The target is a DUF3516 domain-containing protein from an unclassified Arthrobacter, or possibly one domain of it. Its site is mostly helical, with nonpolar patches among charged side chains.

Target sequence: EWLGELIRQVDSSLLDEWTRLTTLGPDGLPGTPDVVELPEEPPSVTTNERAFRVMVRNEMFQRVKLFADEQDEALGALDAESGWTADRWAAAMDGYFGDYEDIDDGPQARGLDLLLIEKQPGTWKVRQILKDPDGNNDWGINAQIDLAASDNAGTPVVRIVGVGAP

Starting design, a 70-residue minibinder: HNRESYRIILRYARLFEKMPKKEAKELADKILEKFPDEEIADEIYLFYLYLKKDKEAARKEMEEYEALLQ

Backbone model:
Amino acid sequence: EWLGELIRQVDSSLLDEWTRLTTLGPDGLPGTPDVVELPEEPPSVTTNERAFRVMVRNEMFQRVKLFADEQDEALGALDAESGWTADRWAAAMDGYFGDYEDIDDGPQARGLDLLLIEKQPGTWKVRQILKDPDGNNDWGINAQIDLAASDNAGTPVVRIVGVGAP
Amino acid sequence: HNRESYRIILRYARLFEKMPKKEAKELADKILEKFPDEEIADEIYLFYLYLKKDKEAARKEMEEYEALLQ
Repeated sequence: EWLGELIRQVDSSLLDEWTRLTTLGPDGLPGTPDVVELPEEPPSVTTNERAFRVMVRNEMFQRVKLFADEQDEALGALDAESGWTADRWAAAMDGYFGDYEDIDDGPQARGLDLLLIEKQPGTWKVRQILKDPDGNNDWGINAQIDLAASDNAGTPVVRIVGVGAP
Repeated sequence: HNRESYRIILRYARLFEKMPKKEAKELADKILEKFPDEEIADEIYLFYLYLKKDKEAARKEMEEYEALLQ
């Protein structure tokens, strides 16, 4: 039902509306190039929790894609600071691929039901479920999102806790 | 998600490709605000983030969605 409403909004000239926003200044006059030079980086990425959740989803799913492609070196480059080096990721891959042939890393695996978030003071505990071909959904990537470090970095700071089945 | 969801997501992704970053952010933020409980709005915002960070990765992801519509 709401998809039909969103489709109508897309068919209304969103590009034209966006163009009007970019060519009009705050006073309603045509804008100049100088109006579009606003700061690109807000100081606190965790302030908008909805947008921050999307950023966290992106960070976790990037790891799903790399895991599915068995890119242990790339994962190690992302997570070595939390102790998750390429060797540790490779060991987790050995465990997972001993049980299952692959992981769904496409759009169908991005569902919100596959990313569990528990908010705690200063941290979000997250579990990204790996969608296996048998539908068991028992393996996951467990991480803690350090909120203060994320605000400092301007992006989610992910600290891997574990990779496996409960 | 269904085929219509993937079509909508792709239309916004293609729109974001043509927009300057500031304006794309404003549109992406408005979509999240207007549809606070809809997962598809999160998917649209995700493509804005992909395009901001790495256009080639965003394009590869768009191709996966396009394949689902074949």

All structures and outcomes here come from a computational model and remain untested by experiment. Substitutions are always in the binder, and each variant is compared with the baseline, the best design so far.

Loop residue Phe35 makes a backbone hydrogen bond to target Arg50. Is Phe35→Tyr an improvement or a regression in predicted binding? Neither; it performs on par. Tyrosine keeps that bond and adds packing on target Val10 and Leu14, without clear benefit. The starting design remains the baseline.

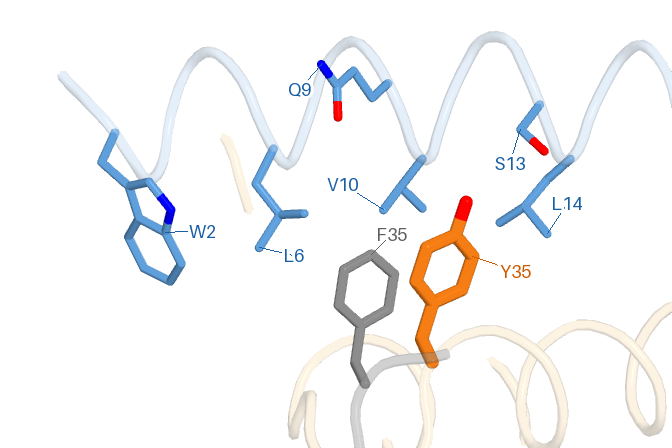
Phe35→Tyr near target Leu6, Val10 and Leu14, with the old side chain gray, the new one orange and target residues blue. The close-ups each come from a single predicted structure, whose polar contacts are dashed; the description keeps to bonds found in a majority of the models.

Tyr6, in helix 1, only grazes target Pro107 and Gln108. Would a Tyr6→Ala variant be expected to outbind the baseline? Probably not; it falls short. The model finds no reliable placement for it. Such faint contacts hardly explain this, though the ring might support the binder's own fold.

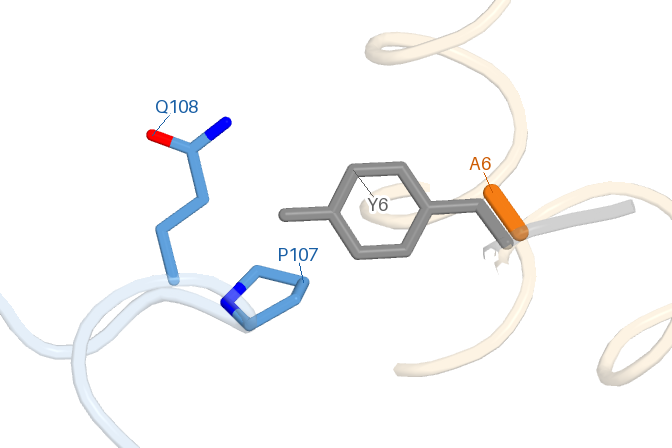
Tyr6→Ala with target Pro107 and Gln108.

Arg11, in helix 1, touches target Val10 and forms a salt bridge with Asp11. Leu32, in helix 2, rests on target Arg50 and Ala51, with a backbone hydrogen bond to the arginine. True or false: Arg11→Ile + Leu32→Ala costs predicted binding. True, and the docking becomes uncertain. Losing the charge pair, the leucine's bulk or both could be responsible.

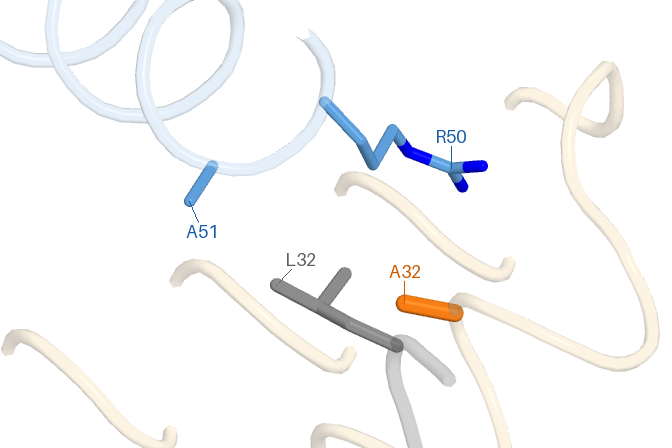
Leu32→Ala with target Arg50 and Ala51.

Tyr50, in helix 3, hydrogen-bonds to target Arg110. Is Tyr50→Asn likely to hurt the modelled interaction? No, it stays about the same. Asparagine bonds to target Asn58 instead, so one polar partner may substitute for another. The baseline stands.

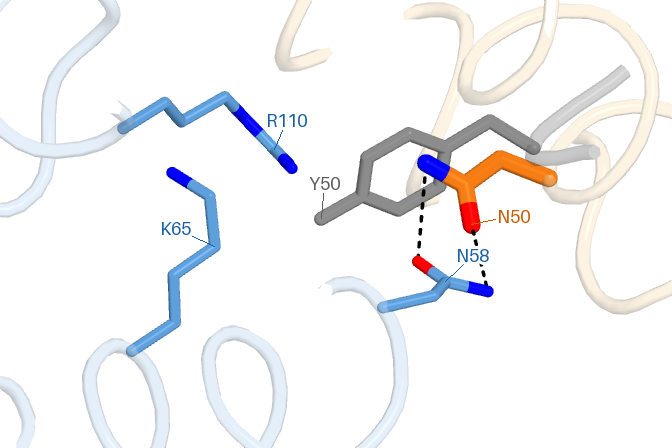
Tyr50→Asn with target Asn58, Lys65 and Arg110.

Glu39, in helix 3, pairs with target Arg57, lies against Gly111 and Leu112, and bonds to the Leu112 backbone. Phe35 still has its backbone bond to target Arg50. Does Phe35→Tyr + Glu39→Gln affect predicted binding? It seems to: binding improves, and this becomes the baseline. The binder shifts, and Tyr35 now meets target Leu6 and Val10 and bonds to the Val10 backbone. Gln39 gives up the salt bridge but keeps its other contacts, which need no charge. Since Tyr35 alone was neutral, the gain probably comes from Gln39 or the pairing.

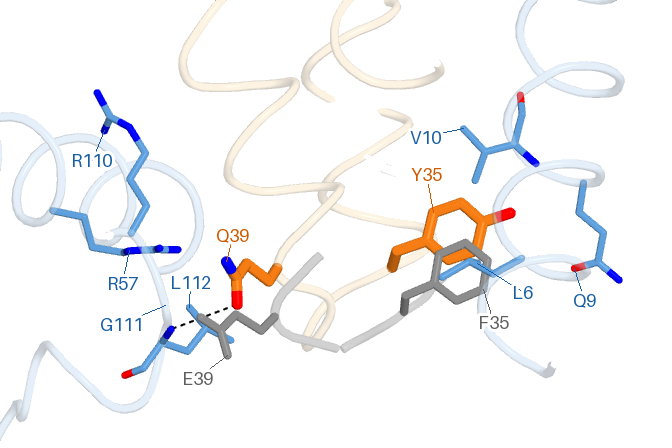
Phe35→Tyr + Glu39→Gln with target Leu6, Val10, Arg57, Gly111 and Leu112.

Arg11 pairs with target Asp11, while Asp42, in helix 3, touches target Val54 and forms salt bridges with Arg50, Arg53 and Arg57. Is Arg11→Glu + Asp42→Met a step forward or back in computed binding? Neither, so it is not kept. Glu11 has no lasting partner, and Met42 lies against target Arg53, Val54, Arg57 and Leu112. Arginine has a nonpolar stem, so packing may make up for the lost charge pairs.

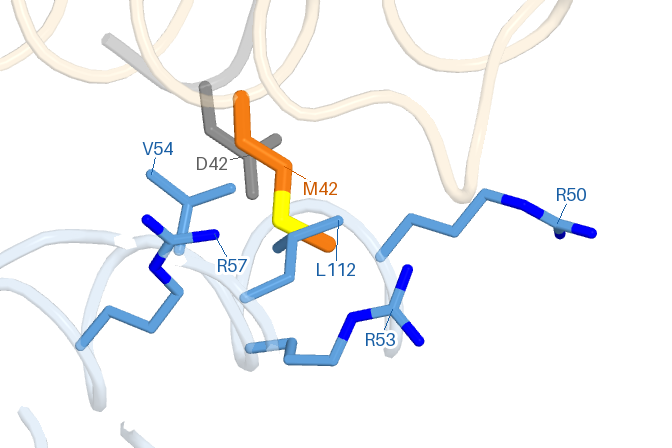
Asp42→Met with target Arg50, Arg53, Val54, Arg57 and Leu112.

Tyr50 now rests on target Asn58 and hydrogen-bonds to both it and Arg110. If built, would Tyr50→Glu be predicted to beat the baseline? Probably not; it does worse. Only the Asn58 bond survives, with no salt bridge to Arg110. Asparagine managed with that same bond, so the trouble may be an unpaired charge that is costly to strip of water.

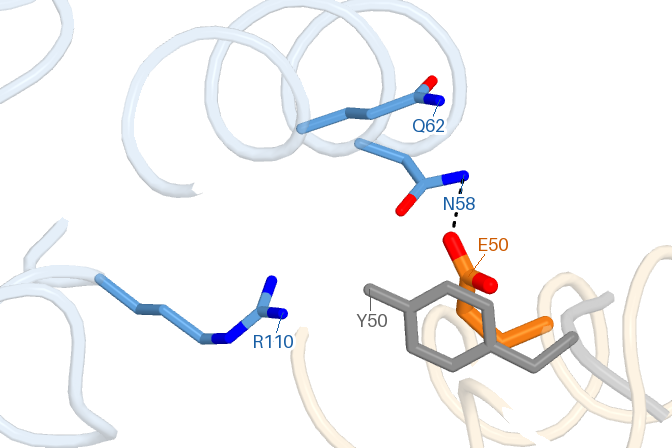
Tyr50→Glu with target Asn58, Gln62 and Arg110.

Leu32 sits against target Arg50 and Ala51. True or false: Leu32→Trp is expected to sacrifice binding. True, by a wide margin. No dependable binding arrangement emerges, plausibly because the indole is too large for the space leucine fills.

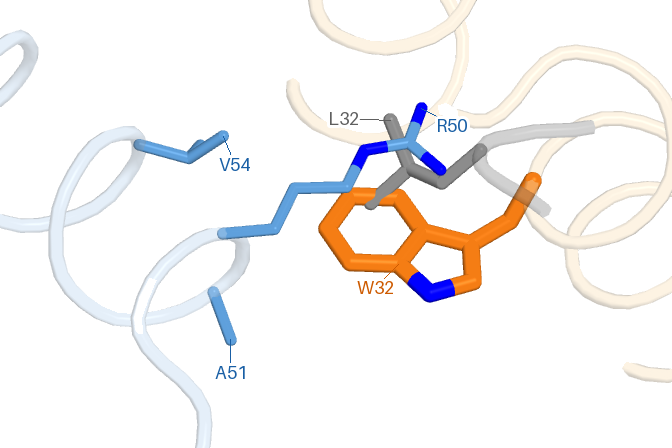
Leu32→Trp with target Arg50, Ala51 and Val54.

Tyr12, in helix 1, touches target Val10 and hydrogen-bonds to the backbone of Val10 and Asp11. Should we expect Tyr12→Phe to harm the interaction? No, the prediction is much the same, and tyrosine stays. Phenylalanine loses the bonds but packs on target Leu6 and Val10, suggesting that the hydroxyl is dispensable.

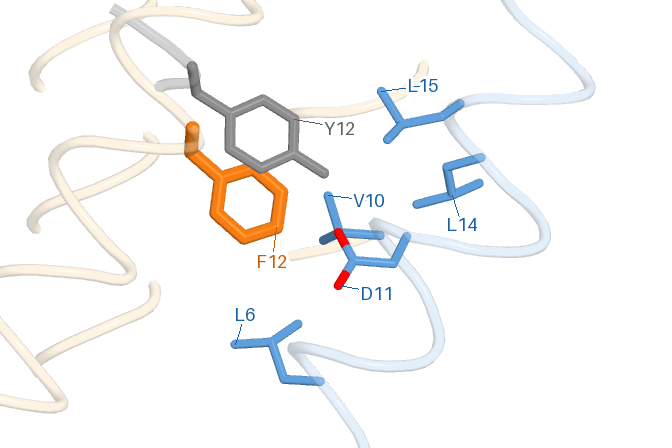
Tyr12→Phe with target Leu6, Val10, Asp11 and Leu14.

Glu61, in helix 4, forms salt bridges with target Lys65 and Arg110. Does Glu61→Ala alter computed binding? It seems to: binding weakens. Alanine holds no steady contact, probably being too short and nonpolar to engage either basic residue.

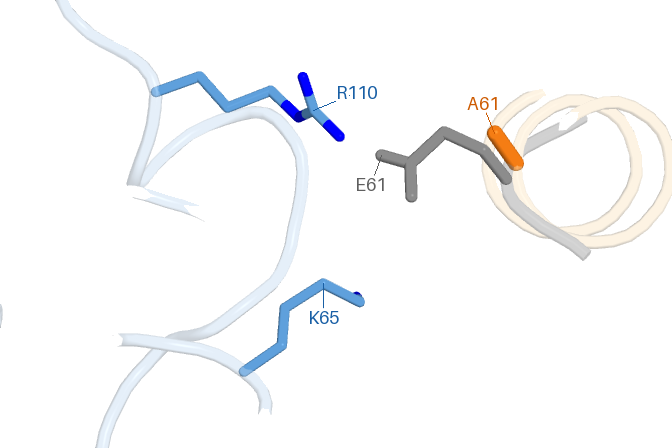
Glu61→Ala with target Lys65 and Arg110.

Lys30, in helix 2, lies against target Glu17 and pairs with its charge. Is Lys30→Arg better or worse for predicted binding? Neither; they are level, and lysine stays. Arginine merely brushes target Leu14 and Glu17, so the original salt bridge may contribute little.

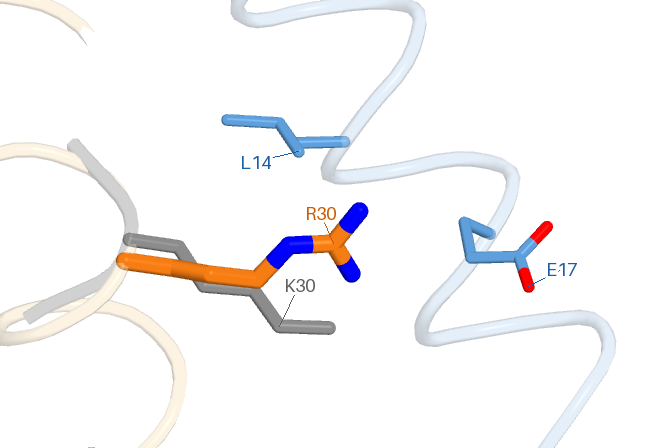
Lys30→Arg with target Leu14 and Glu17.

Gln39 contacts target Gly111 and Leu112, including the latter's backbone, and Tyr45, in helix 3, covers target Ala51 and Val54. Would Gln39→Glu + Tyr45→Glu be expected to surpass the baseline? Probably not; it falls far short, and the model cannot settle on a complex. The starting design docked with Glu39, which casts suspicion on putting a charge over the nonpolar patch beneath Tyr45, but that substitution is not tested alone.

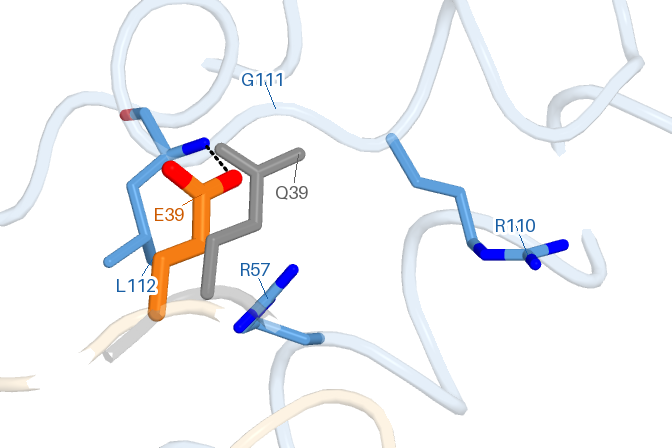
Gln39→Glu with target Arg57, Arg110, Gly111 and Leu112.

Tyr50 still bonds to target Asn58 and Arg110. True or false: Tyr50→Trp gives up predicted binding. False; it gains, and the variant becomes the baseline. Tryptophan retains just the Asn58 bond, while the binder's Glu43 picks up a salt bridge to target Arg110, Gln39 bonds to the Arg110 backbone, and Leu46 meets target Val54. The larger, uncharged ring may help by reseating its neighbours on helix 3.

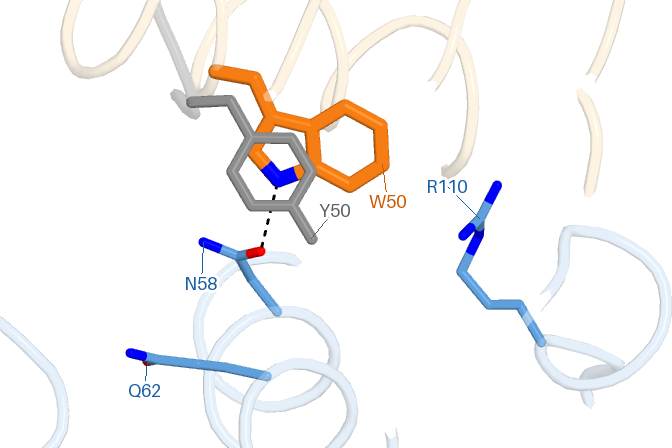
Tyr50→Trp with target Asn58, Gln62 and Arg110.

Glu23, in helix 2, leans on target Trp18, and Glu61 pairs with target Lys65 and Arg110. Is Glu23→Asp + Glu61→Gln likely to damage the modelled interaction? No, it holds about even, and the baseline stands. Asp23 just skims target Thr22, while Gln61 hydrogen-bonds to Arg110. Given the alanine result, position 61 may need a long polar side chain more than a charge.

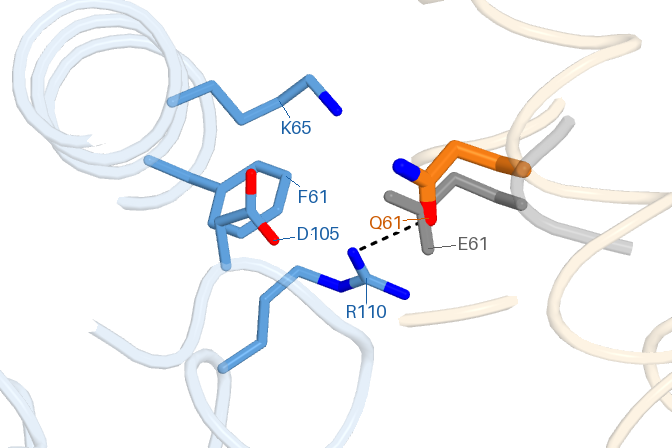
Glu61→Gln with target Phe61, Lys65, Asp105 and Arg110.

Pro36, in the loop before helix 3, is scarcely in contact with target Arg50. Does Pro36→Glu make a difference to predicted binding? It seems to: binding improves greatly, giving a new baseline. Glu36 itself has no consistent partner, but the binder repositions. Its Leu15 gains packing on target Ile7, Met19 reaches target Leu3, and Glu38 pairs with target Arg53. Removing proline's backbone constraint may allow this fit, and the added negative charge may suit the arginine-rich surface.

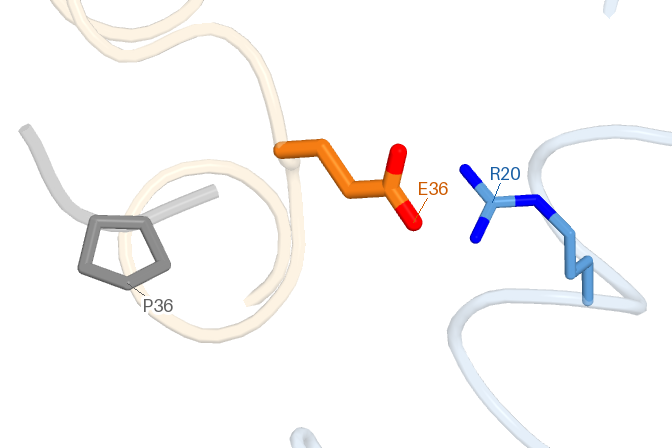
Pro36→Glu with target Arg20, the old binder laid onto the new pose.

Glu43, in helix 3, lies along target Arg110 and forms a salt bridge with it. Is Glu43→Asp an advance or a regression in modelled binding? A large regression. Aspartate pairs with target Arg57 instead, the binder moves, and the newly gained contacts of Leu15, Met19 and Glu38 disappear. The charge is unchanged, so glutamate's extra reach probably matters.

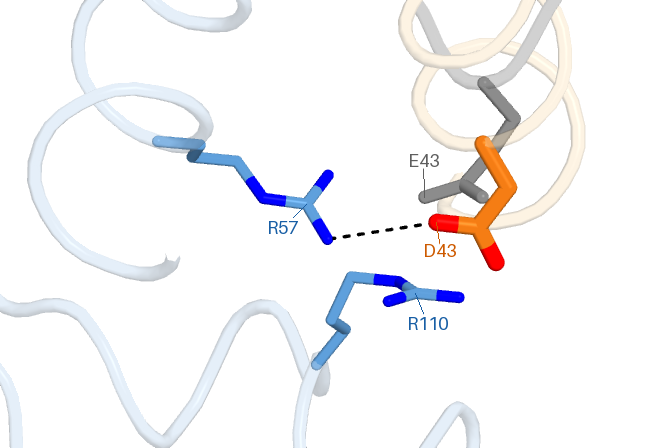
Glu43→Asp with target Arg57 and Arg110.

Loop residue Met19 packs against target Leu3 and Leu6, while Trp50 bonds to target Asn58 and rests on Arg110. Would Met19→Phe + Trp50→Gln be predicted to outperform the baseline? Probably not; it trails badly. Phe19 lies on target Leu6, Ile7 and Val10, Gln50 hardly reaches Asn58 or Arg110, and the binder's Glu43 loses its salt bridge. Losing tryptophan's support could explain this, but so could the rigid ring at 19.

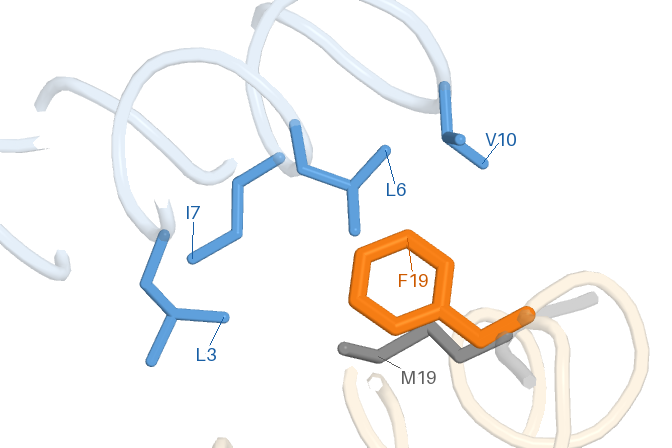
Met19→Phe with target Leu3, Leu6, Ile7 and Val10.

Leu15, in helix 1, nestles among target Ile7, Val10 and Leu14. True or false: Leu15→Phe lowers expected binding. True, and sharply. The model no longer places the binder with confidence. Both side chains are hydrophobic, so the likely problem is the ring's size and flat shape.

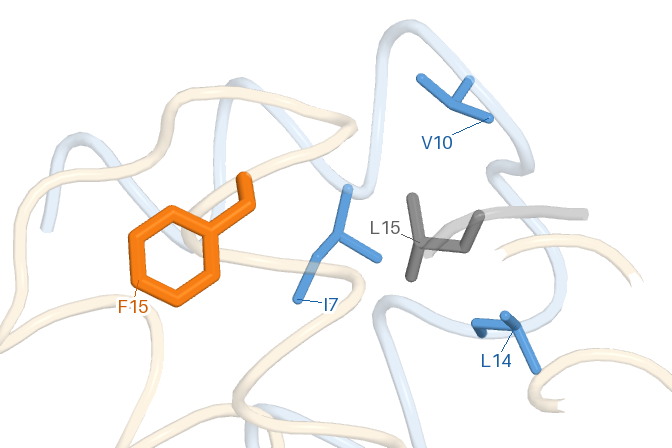
Leu15→Phe with target Ile7, Val10 and Leu14, the variant laid onto the earlier design's pose.

Arg11 now hydrogen-bonds to target Ser13, and Ala58, in helix 4, has no regular contact with the target. Is Arg11→Glu + Ala58→Phe likely to hurt the computed interaction? No, it should help, and both substitutions are kept. Glu11 sits against target Asp11 despite their like charges, Phe58 makes no steady contact, and the binder's Glu38 gains a salt bridge to target Arg50. These contacts do not readily explain the gain, and neither substitution can be credited alone.

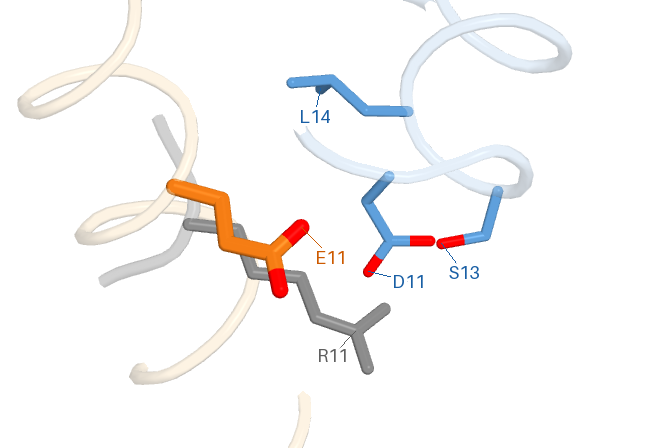
Arg11→Glu with target Asp11, Ser13 and Leu14.

This variant is the best overall, with a confidently modelled interface and far better predicted binding than the starting design. It carries Arg11→Glu + Phe35→Tyr + Pro36→Glu + Glu39→Gln + Tyr50→Trp + Ala58→Phe.

Final sequence: HNRESYRIILEYARLFEKMPKKEAKELADKILEKYEDEQIADEIYLFYLWLKKDKEAFRKEMEEYEALLQ

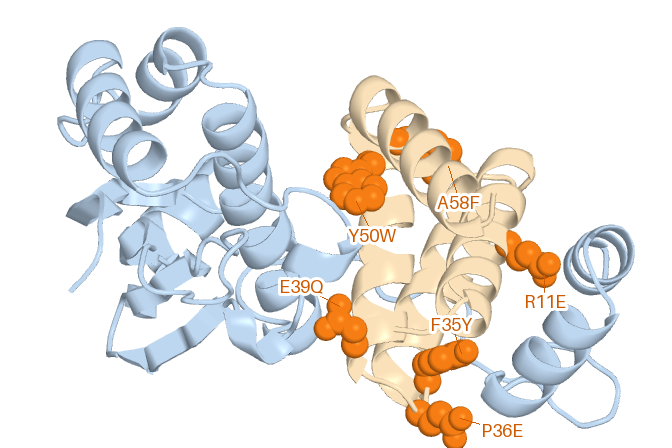
The final complex, with the target pale blue, the binder pale orange and side chains that differ from the start as orange spheres.

For this target, the predictions favor a binder whose helix 3 combines polar and nonpolar contacts. Acidic residues at 38 and 42 meet the target's cluster of Arg50, Arg53 and Arg57, although methionine at 42 is tolerated in one paired variant. Glutamate at 43 reaches target Arg110, and glutamine at 39 bonds to the nearby backbone. Tyr45, Leu46 and Leu49 cover the patch around target Val54, and tryptophan does best at 50, beside target Asn58.

Around that core, the model prefers leucine at 15 against the target's first helix, leucine at 32 against target Arg50 and Ala51, tyrosine over alanine at 6, glutamate over proline at 36, and a long polar residue at 61 facing target Arg110. It disfavors bulky rings at 15 or 32, a shortened acid at 43, glutamate at 50, alanine at 61 and, less certainly, a charge at 45.